Interviewer: How does a nanobody grip a helical surface where leucines lie among histidines and acids, so that greasy and polar groups must be satisfied side by side? That is the problem at this site on a tetratricopeptide repeat protein from Hortaea werneckii.

The target sequence is: MPSFLNPHPFRTSTTPKKSPPQQPPKLSSAHIDLWEHAALLYHHFEWHSAIETFQHLFHTLPTSSAEARTRCLLNAGIIQARLGDYALAAQTLEDAARTDAD

The starting nanobody is: DVQLQESGGGSVQAGGSLTLSCTASGLILSLYITGWYRQAPGKERELIATISRSGRTLYKDSVQGRFIITRDNTGDNTKSTVTLQMNRLKPEDTAVYYCNTYDVERRESTWGQGTRVTVSS

Computed backbone of the complex, before any changes:
């Protein structure tokens, strides 16, 4: 069963097989640490804090990291839905869709 | 098997300090997120401090600036230690303190049995 919270969806690679110099920067260890912290919060049922951590991560990620930013909003929206905050969840998921389109 | 053992709890007057230790057997702690939780009487357990796999620390606002989490990163896989230095203790810090490790990839936690901290006014 695929986890809706993947602990390492955007791992930073230390063995660069990709060489194009124009590629966006890889995710920093600070961003990976925050992602893993949000996963820990979710696992320990601190769901409001997990949502806040994903939202913070969304705002601190560079705009060139569209996939990571989209996944932050998807995770936040899914947790909001599990809390029963369906209107808020729908709003968050719409924001994720706009982020993904670009 | 994997075991976490807390020590260093006790009674102290407000304004005092205590150092908690958590010893992990069978784990290399740098492979896990480690942290400290506490549970005060009649309250839910709360996360107060974590140290990430890369060594970055995060604190709950109520303890920021007073508590310091550190990890002994010796590379030896027989014993590893996480420490919580607690300064300027207040009566509201009275709780049982639990050490926790979280395996991000397996989505599994290991908990210690807890150490009691009592802060009297």
């Amino acid at each position: 069963m695929p986890s809706f919270l993947n602990p390492h969806p955007f791992r930073t690679s230390t063995t660069p097989k990709k060489s194009p110099p124009q590629q966006p920067p890889k995710l920093s260890s600070a961003h990976i640490d925050l992602w893993e912290h949000a996963a820990l919060l979710y696992h320990h049922f601190e769901w409001h804090s997990a949502i806040e951590t994903f939202q913070h991560l969304f705002h601190t990620l560079p705009t060139s990291s569209a996939e990571a930013r989209t996944r932050c909003l998807l995770n936040a929206g899914i947790i909001q839905a599990r809390l029963g905050d369906y209107a808020l969840a729908a709003q968050t998921l719409e924001d994720a869709a706009r982020t993904d389109a670009d | 098997d994997v075991q976490l053992q807390e020590s260093g709890g006790g009674s102290v007057q407000a304004g005092g300090s205590l150092t908690l230790s958590c010893t992990a057997s069978g784990l290399i702690l740098s492979l896990y997120i480690t942290g400290w939780y506490r549970q005060a009487p009649g309250k839910e357990r709360e996360l107060i401090a974590t140290i990430s796999r890369s060594g970055r620390t995060l604190y709950k606002d109520s303890v920021q600036g007073r508590f310091i989490i550190t990890r002994d990163n010796t590379g030896d896989n027989t014993k590893s230690t996480v420490t919580l230095q607690m300064n300027r203790l207040k009566p509201e810090d009275t709780a049982v303190y639990y050490c926790n490790t979280y395996d991000v990839e397996r989505r599994e936690s290991t908990w210690g049995q807890g150490t009691r901290v009592t802060v009297s006014s």

Designer: Numbering is sequential along each chain, without an antibody scheme. Structures and outcomes alike are computed, so each verdict reflects a prediction and no measurement. Each mutant is compared with the parent sequence, the best design so far.

Interviewer: What happens with I33M + R56Y + Y102A?

Designer: In CDR1, I33 rests on target E36 and L40. In CDR2, R56 hydrogen-bonds to target S29, touches A30 and forms a salt bridge with D33. In CDR3, Y102 lies against target L40 and H43. The mutant ranks worse and has no reliable pose. Losing a charge pair and an aromatic ring could both matter, but their effects cannot be separated.

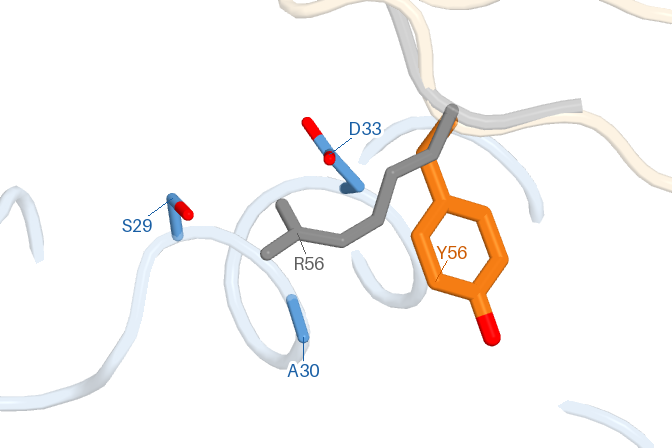
R56Y overlaid on the parent's pose near target S29, A30 and D33, with the old side chain gray, the new one orange and target residues blue. These views use one predicted model apiece and draw its polar contacts as dashes; only those that persist from model to model count as bonds in the text.

Interviewer: And L31R + R107F + S109E?

Designer: L31 in CDR1 has no consistent partner, while in CDR3, R107 hydrogen-bonds to target S3 and S109 to target H44. This combination is predicted to diminish binding sharply. Its placement is uncertain, and no single substitution can be blamed.

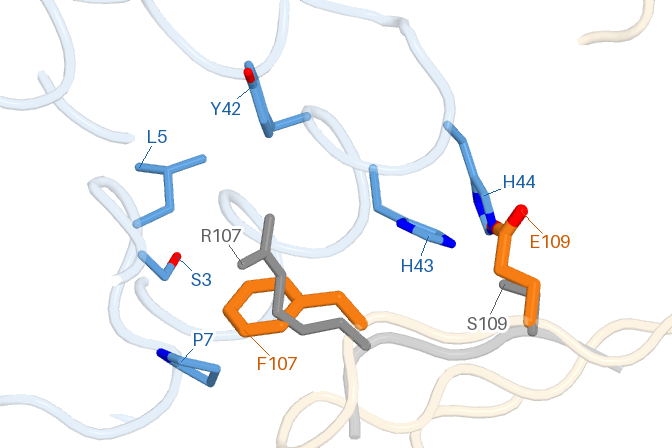
R107F and S109E overlaid on the parent's pose near target S3, H43 and H44.

Interviewer: What about N100→I?

Designer: This CDR3 asparagine only grazes target H44. The mutant comes out far ahead in the prediction and becomes the parent sequence. Isoleucine lightly touches target L40 and H44. Framework Y37 gains a hydrogen bond and packing with target E46, while framework L47 loses its backbone bond there. A nonpolar group probably suits the space beside the leucine better than an amide that must shed water.

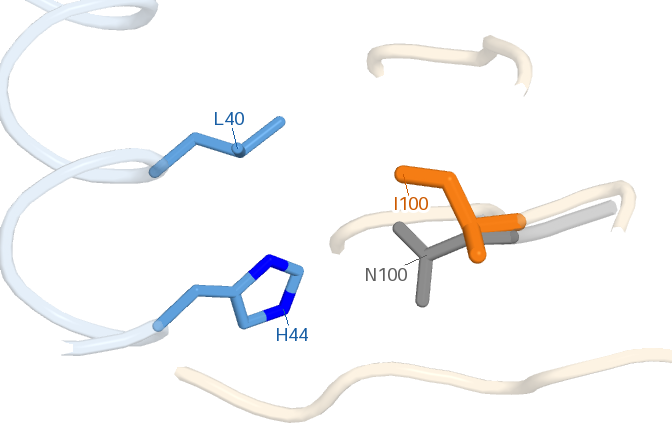
N100I beside target L40 and H44.

Interviewer: How does E108→A fare?

Designer: E108, in CDR3, brushes target H43. The substitution is predicted to be neutral and is not kept. Alanine makes the same faint contact, suggesting that the carboxylate contributes little.

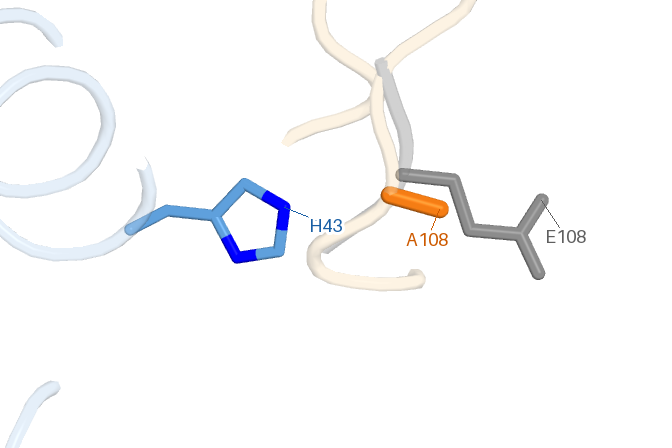
E108A beside target H43.

Interviewer: And R107→L?

Designer: In this parent, R107 hydrogen-bonds to target H43 through the backbone. Leucine ranks far worse, with no dependable pose. A backbone bond needs no particular side chain, so the contacts don't explain this. Perhaps a greasy group here disturbs the loop.

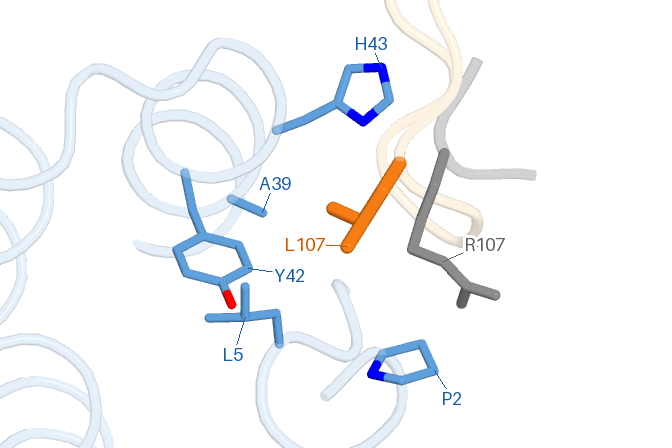
R107L overlaid on the parent's pose near target L5, Y42 and H43.

Interviewer: What does R56→G do?

Designer: It removes the arginine that reaches target S29, A30 and D33. That is predicted to be strongly deleterious, and the nanobody has no clear placement. This parent seems to depend on the arginine to hold that end of the helix.

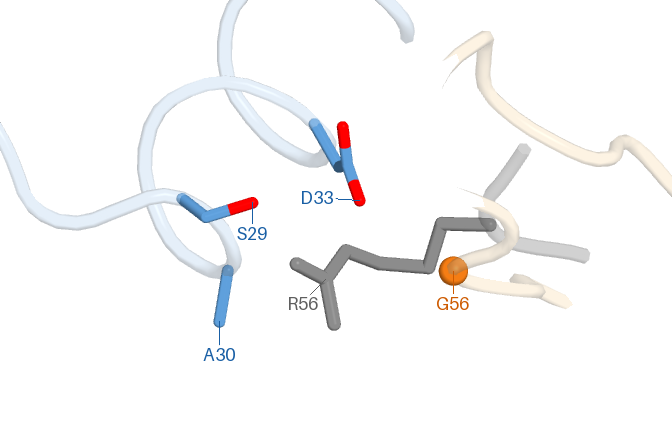
R56G near target S29, A30 and D33.

Interviewer: What of E105→N?

Designer: This CDR3 glutamate pairs with target R11 in the starting design, but now only skims target P7 and H8. The mutant ranks about level, so the parent stays. Asparagine just reaches P7, and the charge appears dispensable.

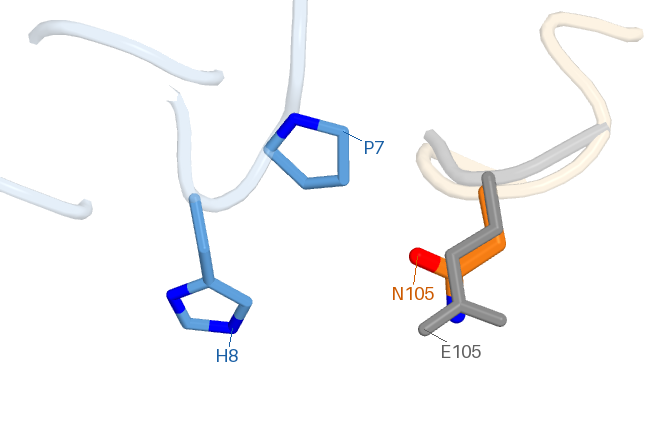
E105N near target P7 and H8.

Interviewer: Take T50S + S52N + R107F.

Designer: In CDR2, T50 grazes target H37, and S52 sits against target D33 and hydrogen-bonds to it. R107 has its backbone bond to target H43. The mutant comes out behind in the prediction, in a different pose. S50 now meets target L40 and bonds to H44, N52 bonds to target D33 and touches E36, and F107 has no stable partner. The new contacts may simply reflect a less favorable placement, and the responsible substitution is unclear.

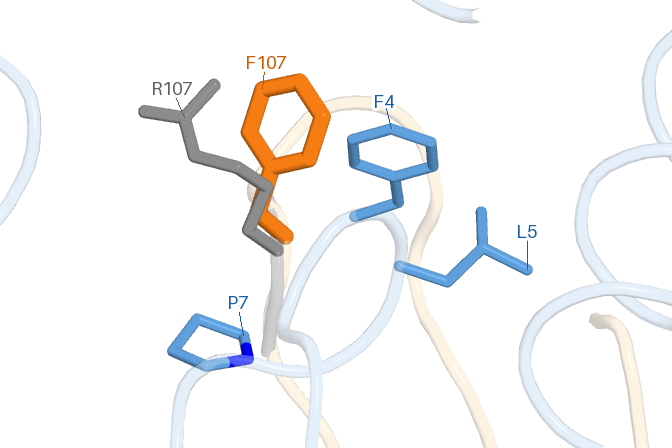
R107F near target F4, L5 and P7, with the parent laid onto the new pose.

Interviewer: And R53→P?

Designer: R53, in CDR2, hydrogen-bonds to H8 in a target loop and forms a salt bridge with target E36. Proline is predicted to diminish binding greatly, and no convincing pose emerges. It can make neither side-chain interaction, and its ring may also distort CDR2.

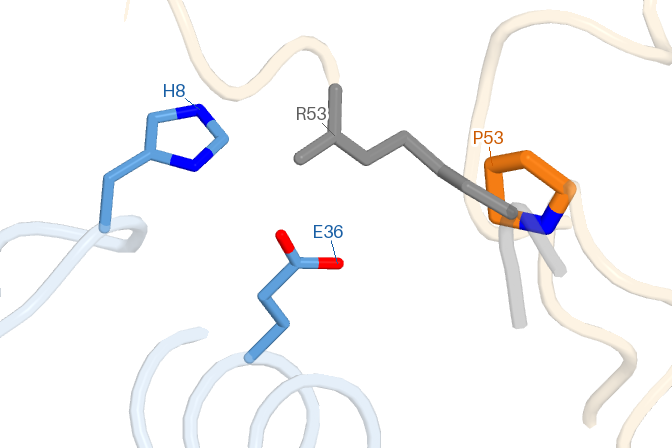
R53P overlaid on the parent's pose near target H8 and E36.

Interviewer: How about Y102→K?

Designer: The tyrosine covers target A39, L40 and H43. Lysine ranks far worse and leaves the pose unresolved. A flexible, charged chain is probably a poor replacement for a flat ring on this largely nonpolar patch.

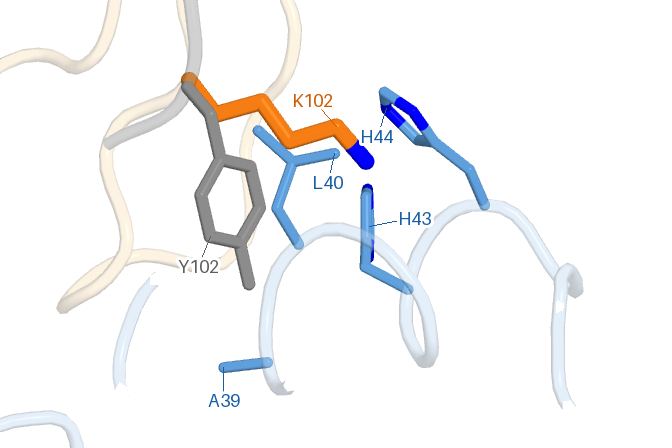
Y102K overlaid on the parent's pose near target A39, L40, H43 and H44.

Interviewer: What follows from V104→G?

Designer: This CDR3 valine nestles against target P7 and E36. The mutant falls far behind in the prediction. The pose shifts, glycine scarcely reaches E36, and binder R56 picks up target L34. Removing the valine likely costs packing and loosens the loop.

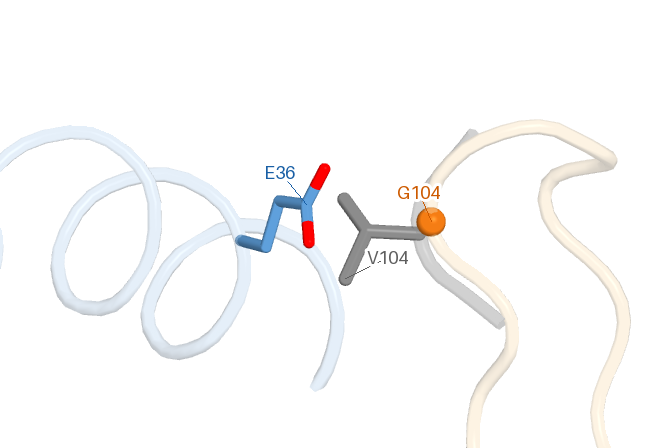
V104G near target E36, with the parent laid onto the new pose.

Interviewer: And E105→D?

Designer: Again, the glutamate only skims target P7 and H8. Shortening it is predicted to be neutral, and the parent is unchanged. Aspartate makes no lasting contact, which, as with asparagine, suggests a peripheral position.

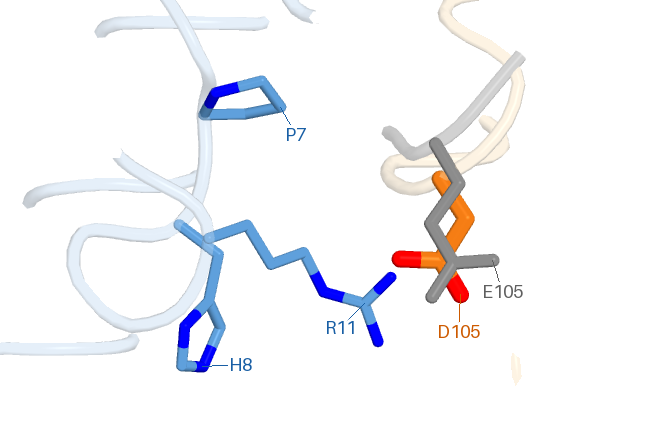
E105D near target P7, H8 and R11.

Interviewer: What about S52→W?

Designer: The serine touches target D33 and hydrogen-bonds to it. Tryptophan is predicted to boost binding, and this mutant becomes the parent sequence. It lies against target D33 and H37 and hydrogen-bonds to H37, while binder R56 adds packing on target S29 and a bond to its backbone. The indole plausibly helps by covering more helix while still offering a polar group.

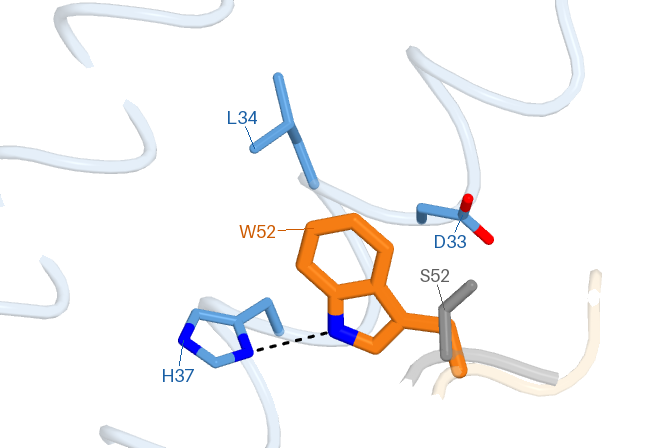
S52W beside target D33, L34 and H37.

Interviewer: With that parent, what does R56→I do?

Designer: R56 now bonds to both the side chain and backbone of target S29, touches A30 and pairs with D33. Isoleucine is predicted to be highly deleterious, with no trustworthy pose. It cannot replace the polar interactions, and its branched, greasy shape may fit poorly here.

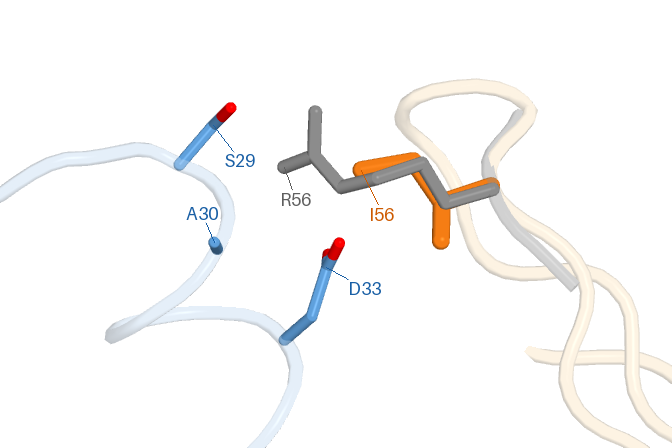
R56I overlaid on the parent's pose near target S29, A30 and D33.

Interviewer: And L31D + I100F + R107S?

Designer: L31 still has no regular partner, I100 lightly touches target L40 and H44, and R107 now just brushes target L5 and H43. The mutant ranks better, and all three substitutions enter the parent sequence. D31 makes no consistent contact, F100 settles against L40 and H44, and S107 has a backbone bond to H43. Fuller packing by the ring is a plausible reason, but none of the three is tested alone.

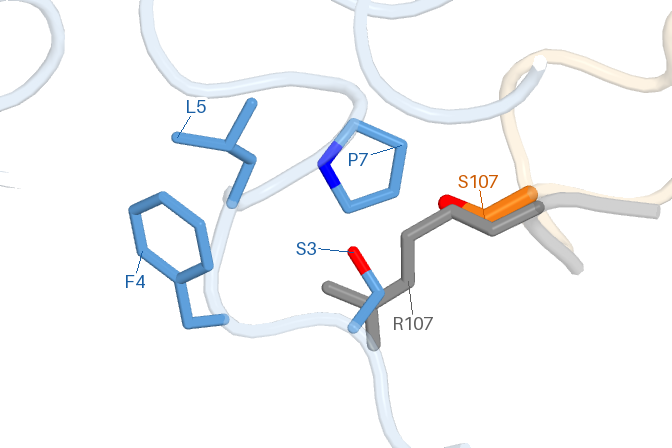
R107S near target S3, F4, L5 and P7.

Interviewer: What does R56→G do in this background?

Designer: The arginine still engages target S29, A30 and D33. This time the substitution is predicted to be neutral, so the parent stays. Glycine has no persistent contact, yet the earlier penalty is gone. The substitutions gained since then may hold the interface well enough without the arginine. Because isoleucine is tried in a different parent, its penalty could reflect either shape or background.

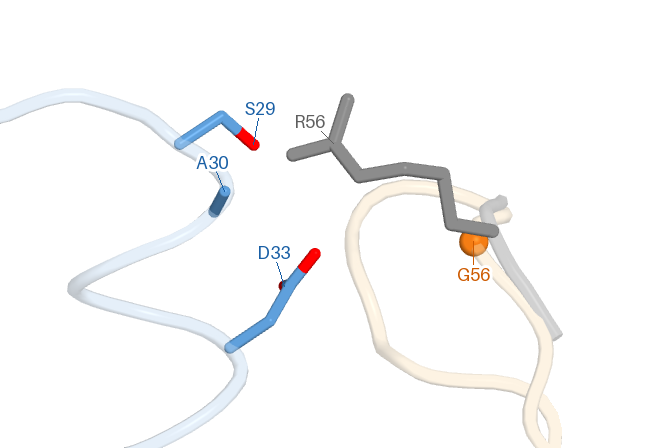
R56G near target S29, A30 and D33.

Interviewer: Which design is best overall?

Designer: The one carrying L31D + S52W + N100F + R107S. It ranks far better than the start, and its interface is predicted with confidence.

Its sequence is: DVQLQESGGGSVQAGGSLTLSCTASGLILSDYITGWYRQAPGKERELIATIWRSGRTLYKDSVQGRFIITRDNTGDNTKSTVTLQMNRLKPEDTAVYYCFTYDVERSESTWGQGTRVTVSS

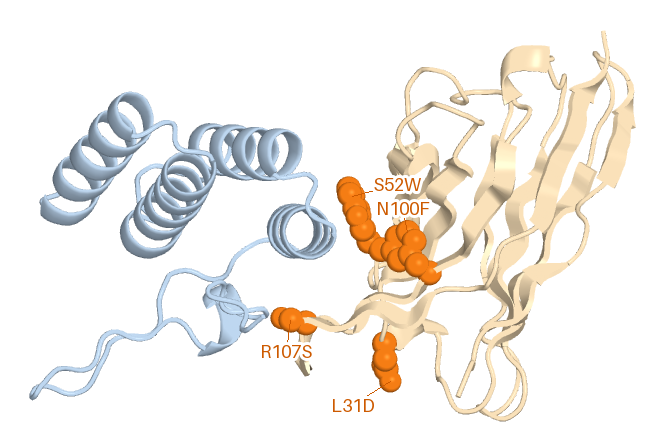
The final complex, with the target pale blue, the binder pale orange and side chains that differ from the start as orange spheres.

Interviewer: So what does this target want from a binder?

Designer: The predictions favor nonpolar and aromatic cover around target L40, H43 and H44: a hydrophobic residue at binder position 100, tyrosine at 102, and I33 and framework W111 alongside. Framework Y37 and R45, with S107 and S109, supply hydrogen bonds around that end of the helix.

Toward the acidic end, they favor tryptophan at 52 against target D33 and H37, arginine at 53 paired with target E36, and valine at 104 against that same glutamate. R56 pairs with target D33, though its importance depends on the rest of the interface. Binder positions 105 and 108 tolerate the substitutions tried.

The things to avoid are proline at 53, lysine at 102, glycine at 104, leucine and possibly phenylalanine at 107, and replacing R56 before the other contacts can carry the interface.